A minibinder for a winged helix-turn-helix protein

The target was a winged helix-turn-helix domain-containing protein from Thioflexithrix psekupsensis, or possibly one domain of it. The site lay on the helices and connecting loops near its N-terminus. All structures and binding outcomes described here were computed, not measured.

Target sequence: MANQYPELLELQETGDRREMKRALAVRMSLLGYSRPAVAEVCGCSVQFIDKWKAAYAKSGISGLKLAYKGSEGYLSDQQREHVLQWLNAFDTIAVRSLKEYLEKEWDVVYCSETSYVQLLEQAGFCYEKSQKLNPQRLWHKM

Starting binder, 85 residues: SSEDEEDDRGLSPEERAERRRNSPRLKRLLRRIRRARTTDPLAAPRELIAFGPEYPLGRRDRRELVRALLEAAELYSERERAAQQ

Predicted starting complex, target first:
């Protein structure tokens, strides 16, 4: 039990913190913990678990490592729909809150602010650039 | 060699110093996770994410954290089975 899935255990102990979370979620699933238990204990979504289990099944340990140029760390169409539904619950939001949500729930971090802006615009938010009219730098649902 | 020596062995001096600065915060987090077992074994798992990405975790700290999380998962599983009865 303690030695099962040694490459996952090694990534848990030595990888980046996001890689640690991926490896832990995948290893717990393979050890037989239910998806709700893994989600609650790791502080992640069921979708996170399914994503990284599939990546591990497809590419082994390499599928769990941070993408150098980001292709494996981006939202699928289904994940994007969940993100848009989450955004729909807000009348206003700061980009920082979206960044924290994407990293925490989906393990997604974009290099460019443009990617976050595109998600906000797709969800129906707009941004008032005037600092006088928008001193808190919030996005507002139209 | 001991686990502590193995944990320190690949670390730069700055990494060792940061680990020492961060260890009391990690110990408090682990204590909160373990304490939650008796009332709500899942109350602390969200703190894993809040234990910021800037805080480097040594191999020993990660083992302790993972051990605590697996213990919480066992308690969760016991409560799931009890609720189905």
């Amino acid at each position: 039990m303690a030695n099962q899935y040694p490459e996952l255990l090694e990534l848990q102990e030595t990888g980046d913190r996001r890689e640690m979370k991926r490896a832990l979620a995948v290893r717990m699933s393979l050890l037989g913990y239910s998806r709700p238990a893994v989600a609650e204990v790791c502080g992640c979504s069921v979708q996170f678990i399914d994503k990284w289990k599939a990546a591990y099944a497809k590419s082994g340990i390499s599928g769990l490592k941070l993408a150098y140029k980001g292709s494996e760390g981006y939202l699928s169409d289904q994940q994007r729909e969940h993100v848009l539904q989450w955004l729909n619950a807000f009348d206003t939001i700061a980009v920082r809150s979206l960044k924290e949500y994407l990293e925490k729930e989906w393990d997604v971090v974009y290099c460019s602010e443009t990617s976050y802006v595109q998600l906000l615009e797709q969800a129906g938010f707009c941004y008032e650039k005037s600092q006088k009219l928008n001193p808190q730098r919030l996005w507002h649902k139209m | 060699s001991s686990e502590d020596e193995e944990d320190d062995r690949g670390l730069s001096p700055e990494e060792r110093a940061e680990r020492r600065r961060n260890s009391p915060r990690l110990k408090r987090l682990l204590r909160r996770i373990r304490r939650a077992r008796t009332t709500d074994p899942l109350a602390a798992p969200r703190e894993l994410i809040a234990f910021g990405p800037e805080y480097p975790l040594g191999r020993r700290d990660r083992r302790e954290l993972v051990r605590a999380l697996l213990e919480a998962a066992e308690l969760y599983s016991e409560r799931e089975r009890a609720a189905q009865q």

The starting binder met the site with its third and fourth helices and served as the initial running best. Mutations below are always in the binder.

Step 1 was L70->N, in the fourth helix, where leucine had rested against target M28. The variant underperformed the start by a wide margin in silico. It could not be placed reliably on the target, so there were no new contacts to interpret.

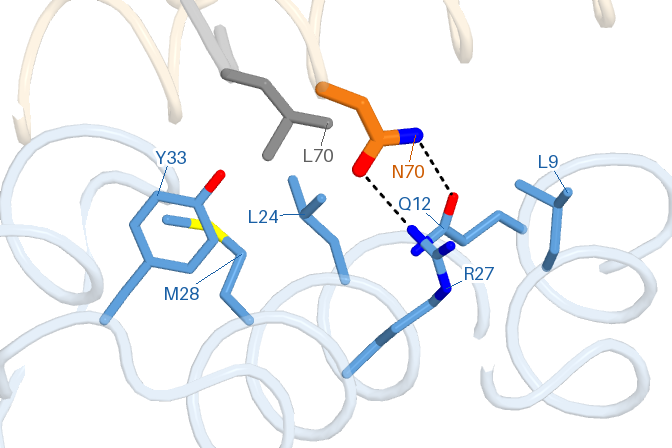
L70->N near target Q12, L24 and M28, with the old side chain gray, the new one orange and target residues blue. The close-ups each come from a single predicted structure, whose polar contacts are dashed; the text follows the consensus of the predictions, so the two can differ.

Step 2 made I49->L in the third helix, where isoleucine only grazed target K21, C42 and G43. This design was predicted to bind better and became the running best. L49 packed against C42, and the backbones of binder residues 48 and 49 hydrogen-bonded to target R17. Leucine branches farther from the backbone than isoleucine, which may have allowed a closer fit.

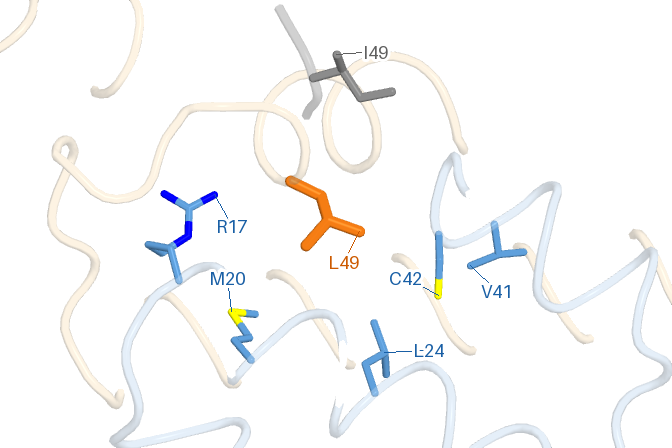
I49->L with target R17, L24 and C42, the old binder overlaid on the new pose.

Step 3 tried S77->Q, farther along the fourth helix, where serine just brushed target Y33. Predicted binding was about the same, and the mutation was not kept. The longer glutamine lay against target Y33 and A37 and hydrogen-bonded to the S34 backbone, so added contacts did not guarantee a gain.

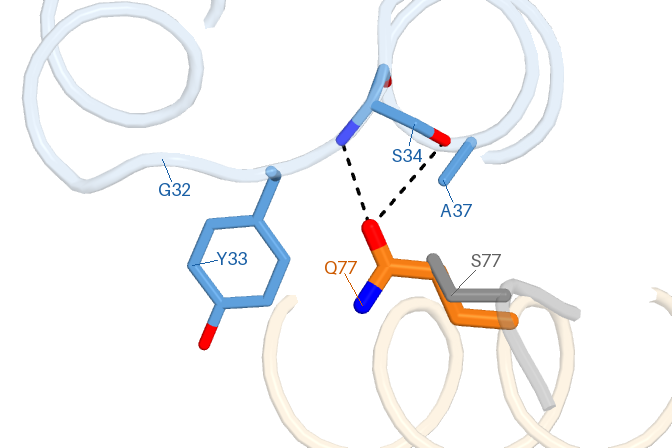
S77->Q with target Y33, S34 and A37, the old binder overlaid on the new pose.

Step 4 introduced P45->M at a third-helix proline with no stable target contact in the running best. The variant was far less likely to bind, by the model, and had no dependable pose. Lost contacts could not explain this, though proline's rigid ring may have shaped the local backbone.

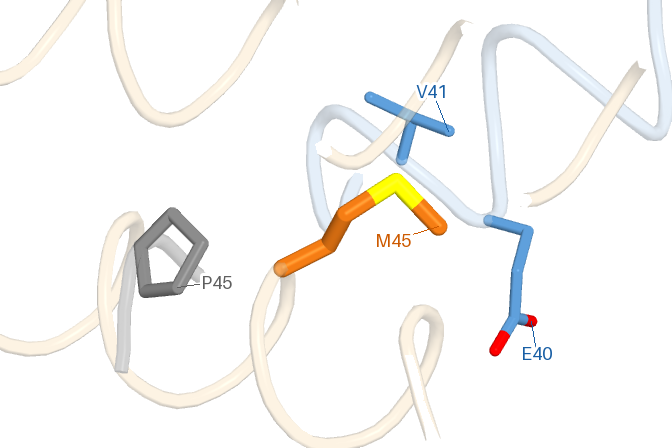
P45->M beside target E40 and V41, the variant overlaid on the earlier pose.

Step 5 combined R16->K, at a second-helix position without lasting target contact, with S77->Q, at the serine bordering target Y33. The pair roughly matched the running best in silico and was set aside. K16 made no lasting contact either. Q77 again reached target Y33, S34 and A37, but binder E80 lost its hydrogen bond to S34, suggesting a trade of interactions.

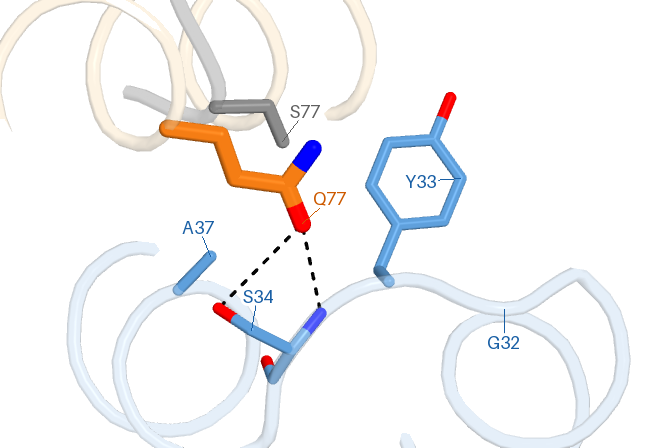
S77->Q beside target Y33, S34 and A37.

Step 6 applied L70->N to the design carrying L49, again replacing the leucine against target M28. It was predicted to bind far worse. The binder shifted, N70 only skimmed target L9, Q12, L24 and R27, and binder R59 lost its salt bridge to target E10. In this setting, asparagine apparently gave up nonpolar packing without finding a polar partner.

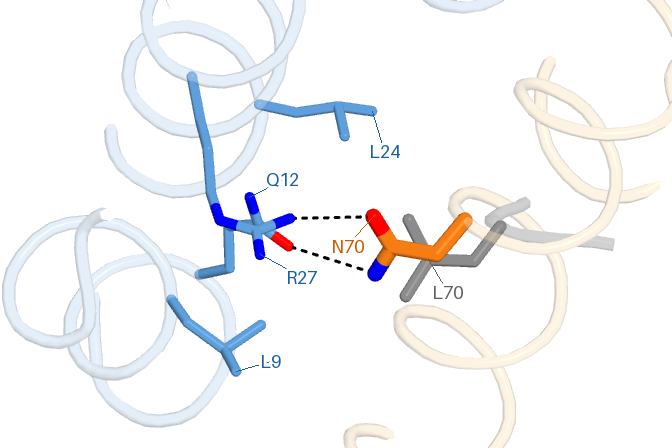
L70->N among target L9, Q12, L24 and R27, the old binder overlaid on the new pose.

Step 7 was R62->I. This fourth-helix arginine hydrogen-bonded to the backbone of target Q12 and G15 and lay against E13 and M20, though close to the like-charged R17. The variant badly underperformed in silico, yielding no trustworthy pose. Isoleucine has neither arginine's reach nor its side-chain hydrogen-bond donors, so an anchor was probably lost.

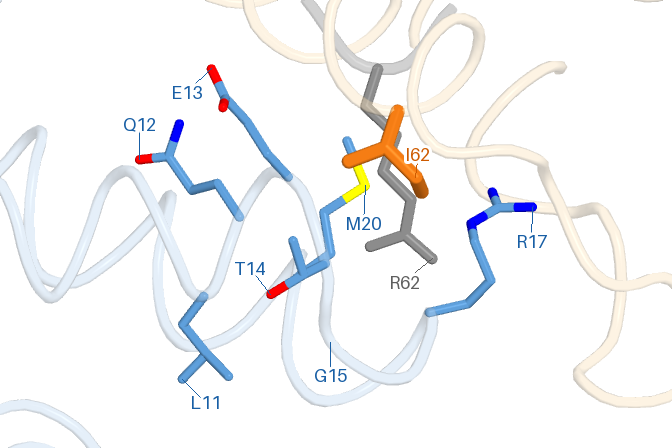
R62->I near target Q12, E13, G15 and M20, the variant overlaid on the earlier pose.

Step 8 paired R46->Y with R63->K. In the third helix, R46 formed a salt bridge with target E40, hydrogen-bonded to its backbone and touched G43. In the fourth, R63 packed against target E13 and formed a salt bridge with it. The model rated the pair less likely to bind. Y46 lay against C42, and K63 still touched E13, but both salt bridges were gone. Either loss could have mattered.

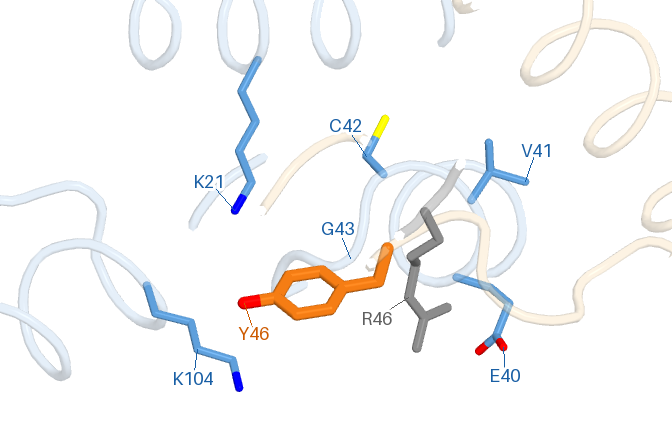
R46->Y near target E40, C42 and G43.

Step 9 made R46->L alone, replacing the arginine that held target E40. Predicted binding was worse. Leucine only brushed the target from E40 to G43. Like tyrosine, it lacked a positive charge, suggesting that pairing with E40 was worth more here than nonpolar bulk.

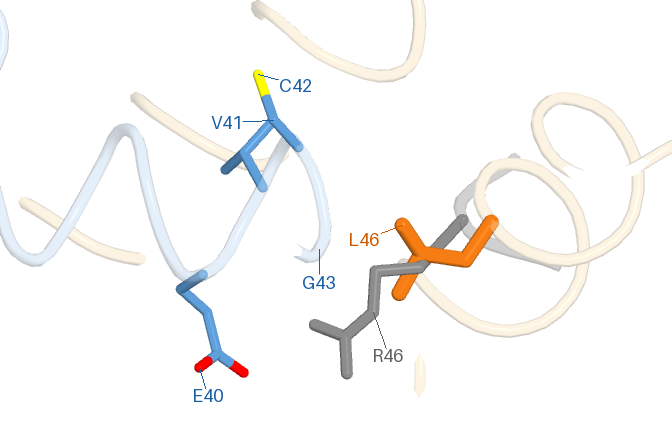
R46->L beside target E40, V41, C42 and G43.

Step 10 brought A73->S and Y76->V to the fourth helix. The alanine sat against target Y33, and the tyrosine covered P36, A37 and E40. Together the mutations underperformed in silico. S73 touched Y33 and V41, while V76 no longer reached P36, and binder R46 lost its salt bridge. Reduced coverage may have contributed, as may the lower helix propensity of the new residues.

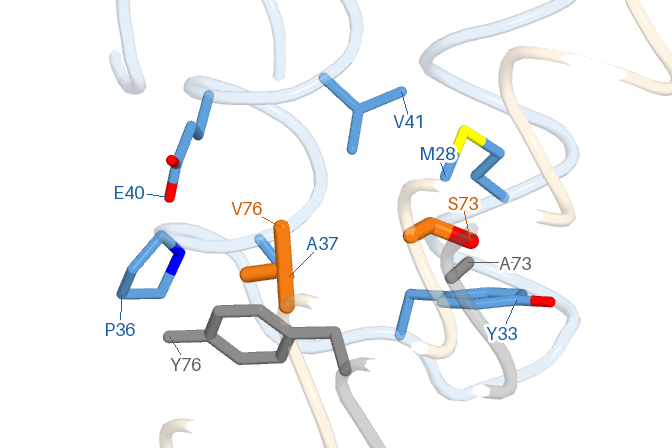
A73->S and Y76->V with target Y33, P36, A37, E40 and V41.

Step 11 joined R59->Q and L65->F, both in the fourth helix. R59 formed salt bridges with target E10 and E13, and L65 rested on M20. This variant was predicted to bind much worse and found no reliable pose. The lost charge, crowding by the phenylalanine ring, or both could have been responsible.

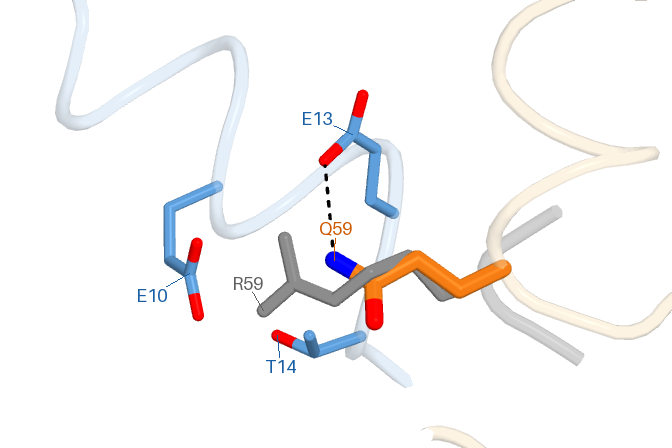
R59->Q near target E10, E13 and T14.

Step 12 tried R59->H, at the same salt-bridging arginine, with A72->V, at a fourth-helix alanine that grazed target V41. By the model, binding became far less likely. H59 touched target T14 without either salt bridge, and V72 had no stable contact. Histidine, shorter and mostly uncharged, probably suited the glutamates poorly, though the valine's share was unknown.

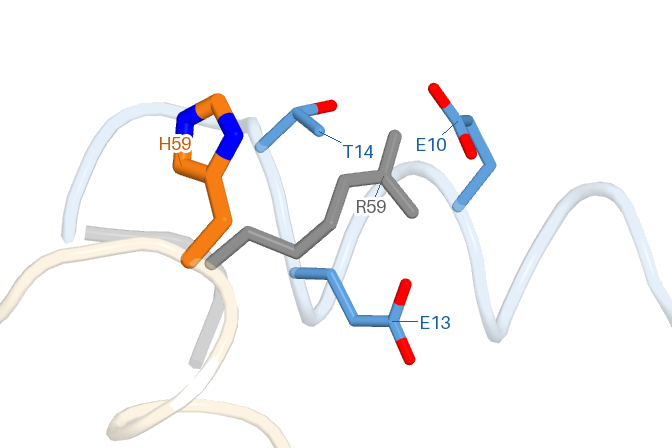
R59->H near target E10, E13 and T14.

Step 13 made P53->L in the third helix, where proline lightly touched target D16 and R17. The variant outperformed the running best in silico and replaced it, carrying L49 and L53 forward. L53 packed against target R17 and M20, and binder V66 gained contact with target Q12. Covering methionine and the nonpolar stem of arginine plausibly outweighed the loss of some contacts elsewhere.

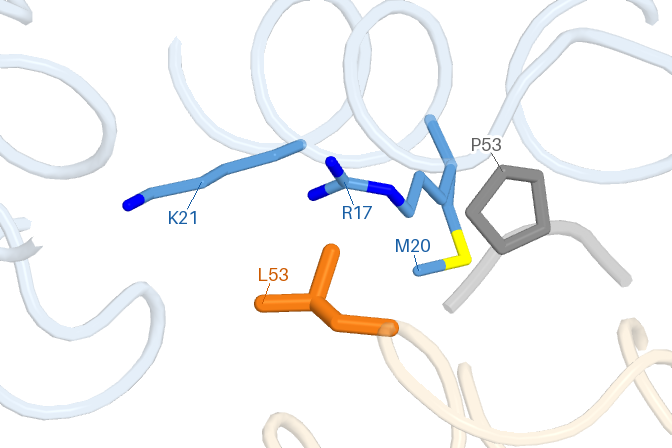
P53->L with target R17, M20 and K21, the old binder overlaid on the new pose.

Step 14 combined L49->K, at the leucine against target C42, with R63->D, at the arginine paired with target E13. Binding was predicted to be far worse. K49 kept the C42 contact, touched G43 and hydrogen-bonded to the E40 backbone, while D63 put a negative charge beside E13. Repulsion in place of a salt bridge was a likely cause, although neither mutation was tested alone.

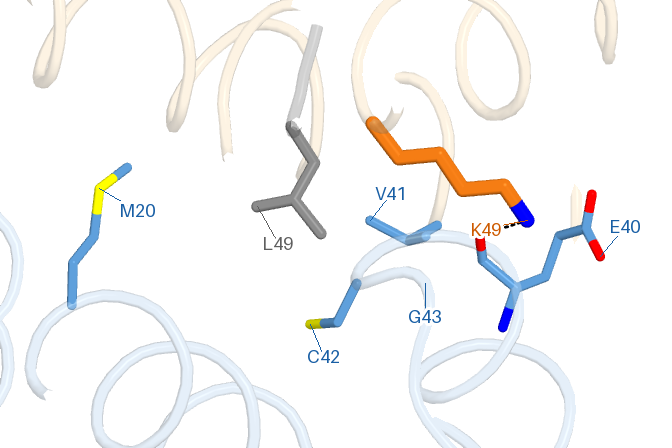
L49->K near target E40, C42 and G43.

Step 15 paired R59->Y with L70->R. The arginine bridged to target E10 and E13 and touched T14, while the leucine lay against M28. The pair underperformed heavily in silico. Y59 kept only the T14 contact, and R70 lay against target L9 instead of M28. Losing the salt bridges and placing a charge among nonpolar residues could each have hurt.

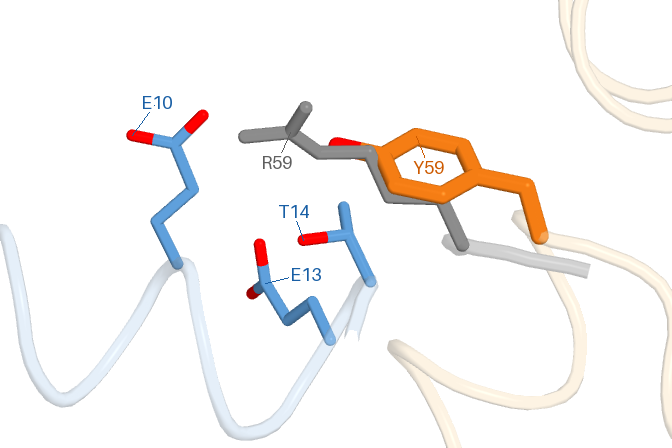
R59->Y near target E10, E13 and T14.

Step 16 combined L70->N and S77->Q, replacing the leucine on target M28 and the serine that skimmed Y33 and A37. This design was predicted to bind better and became the running best. N70 hydrogen-bonded to target Q12, Q77 packed against Y33, and binder R46 regained its hydrogen bond to the E40 backbone. Asparagine now had the polar partner it lacked in step 6, perhaps because L53 or Q77 altered how the binder sat. Neither mutation was tested alone alongside L53, so the credit could not be divided.

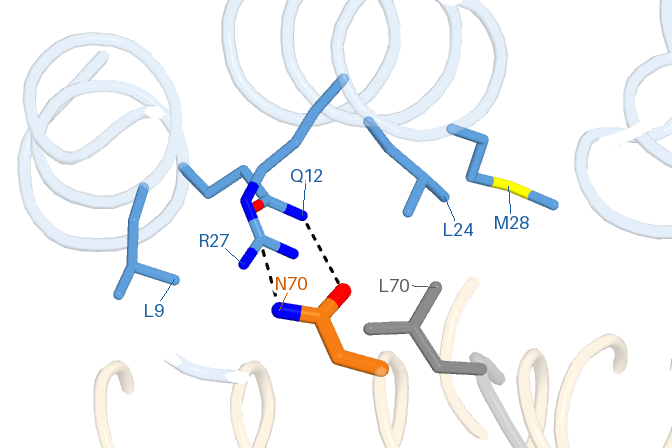
L70->N among target Q12, L24 and M28.

That design was the overall best. It carried I49->L, P53->L, L70->N and S77->Q, had a confidently modelled interface, and was predicted to bind far better than the start.

Final binder: SSEDEEDDRGLSPEERAERRRNSPRLKRLLRRIRRARTTDPLAAPRELLAFGLEYPLGRRDRRELVRALNEAAELYQERERAAQQ

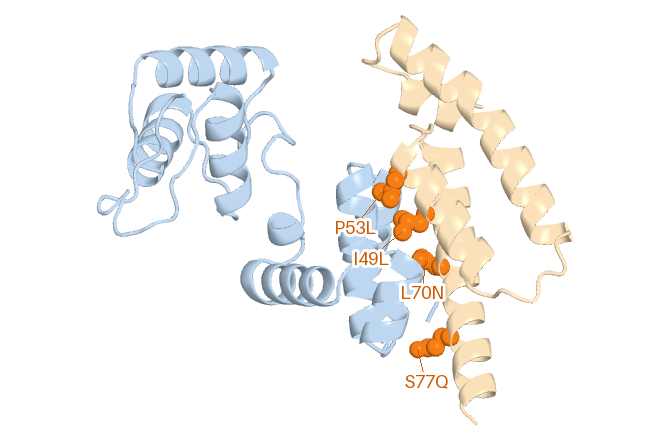
The final complex, with the target pale blue, the binder pale orange and side chains that differ from the start as orange spheres.

Overall, the predictions favored nonpolar packing flanked by arginines. Leucine suited binder position 49, against target L24 and C42, and position 53, against R17, M20 and K21. Binder L42, V66, L69, A73 and Y76 completed the packing. Arginine was favored at 46 for target E40, at 62 for the backbone of Q12 and G15, and probably at 63 for E13. Every variant lacking R59 fared much worse, although each carried another mutation and R59 was not among the final contacts.

The predictions argued against removing those arginines, placing an acid beside target E13, replacing binder P45 with methionine, or introducing S73 and V76 together. They favored asparagine at 70 only in the company of L53 and Q77, where it could hydrogen-bond to target Q12.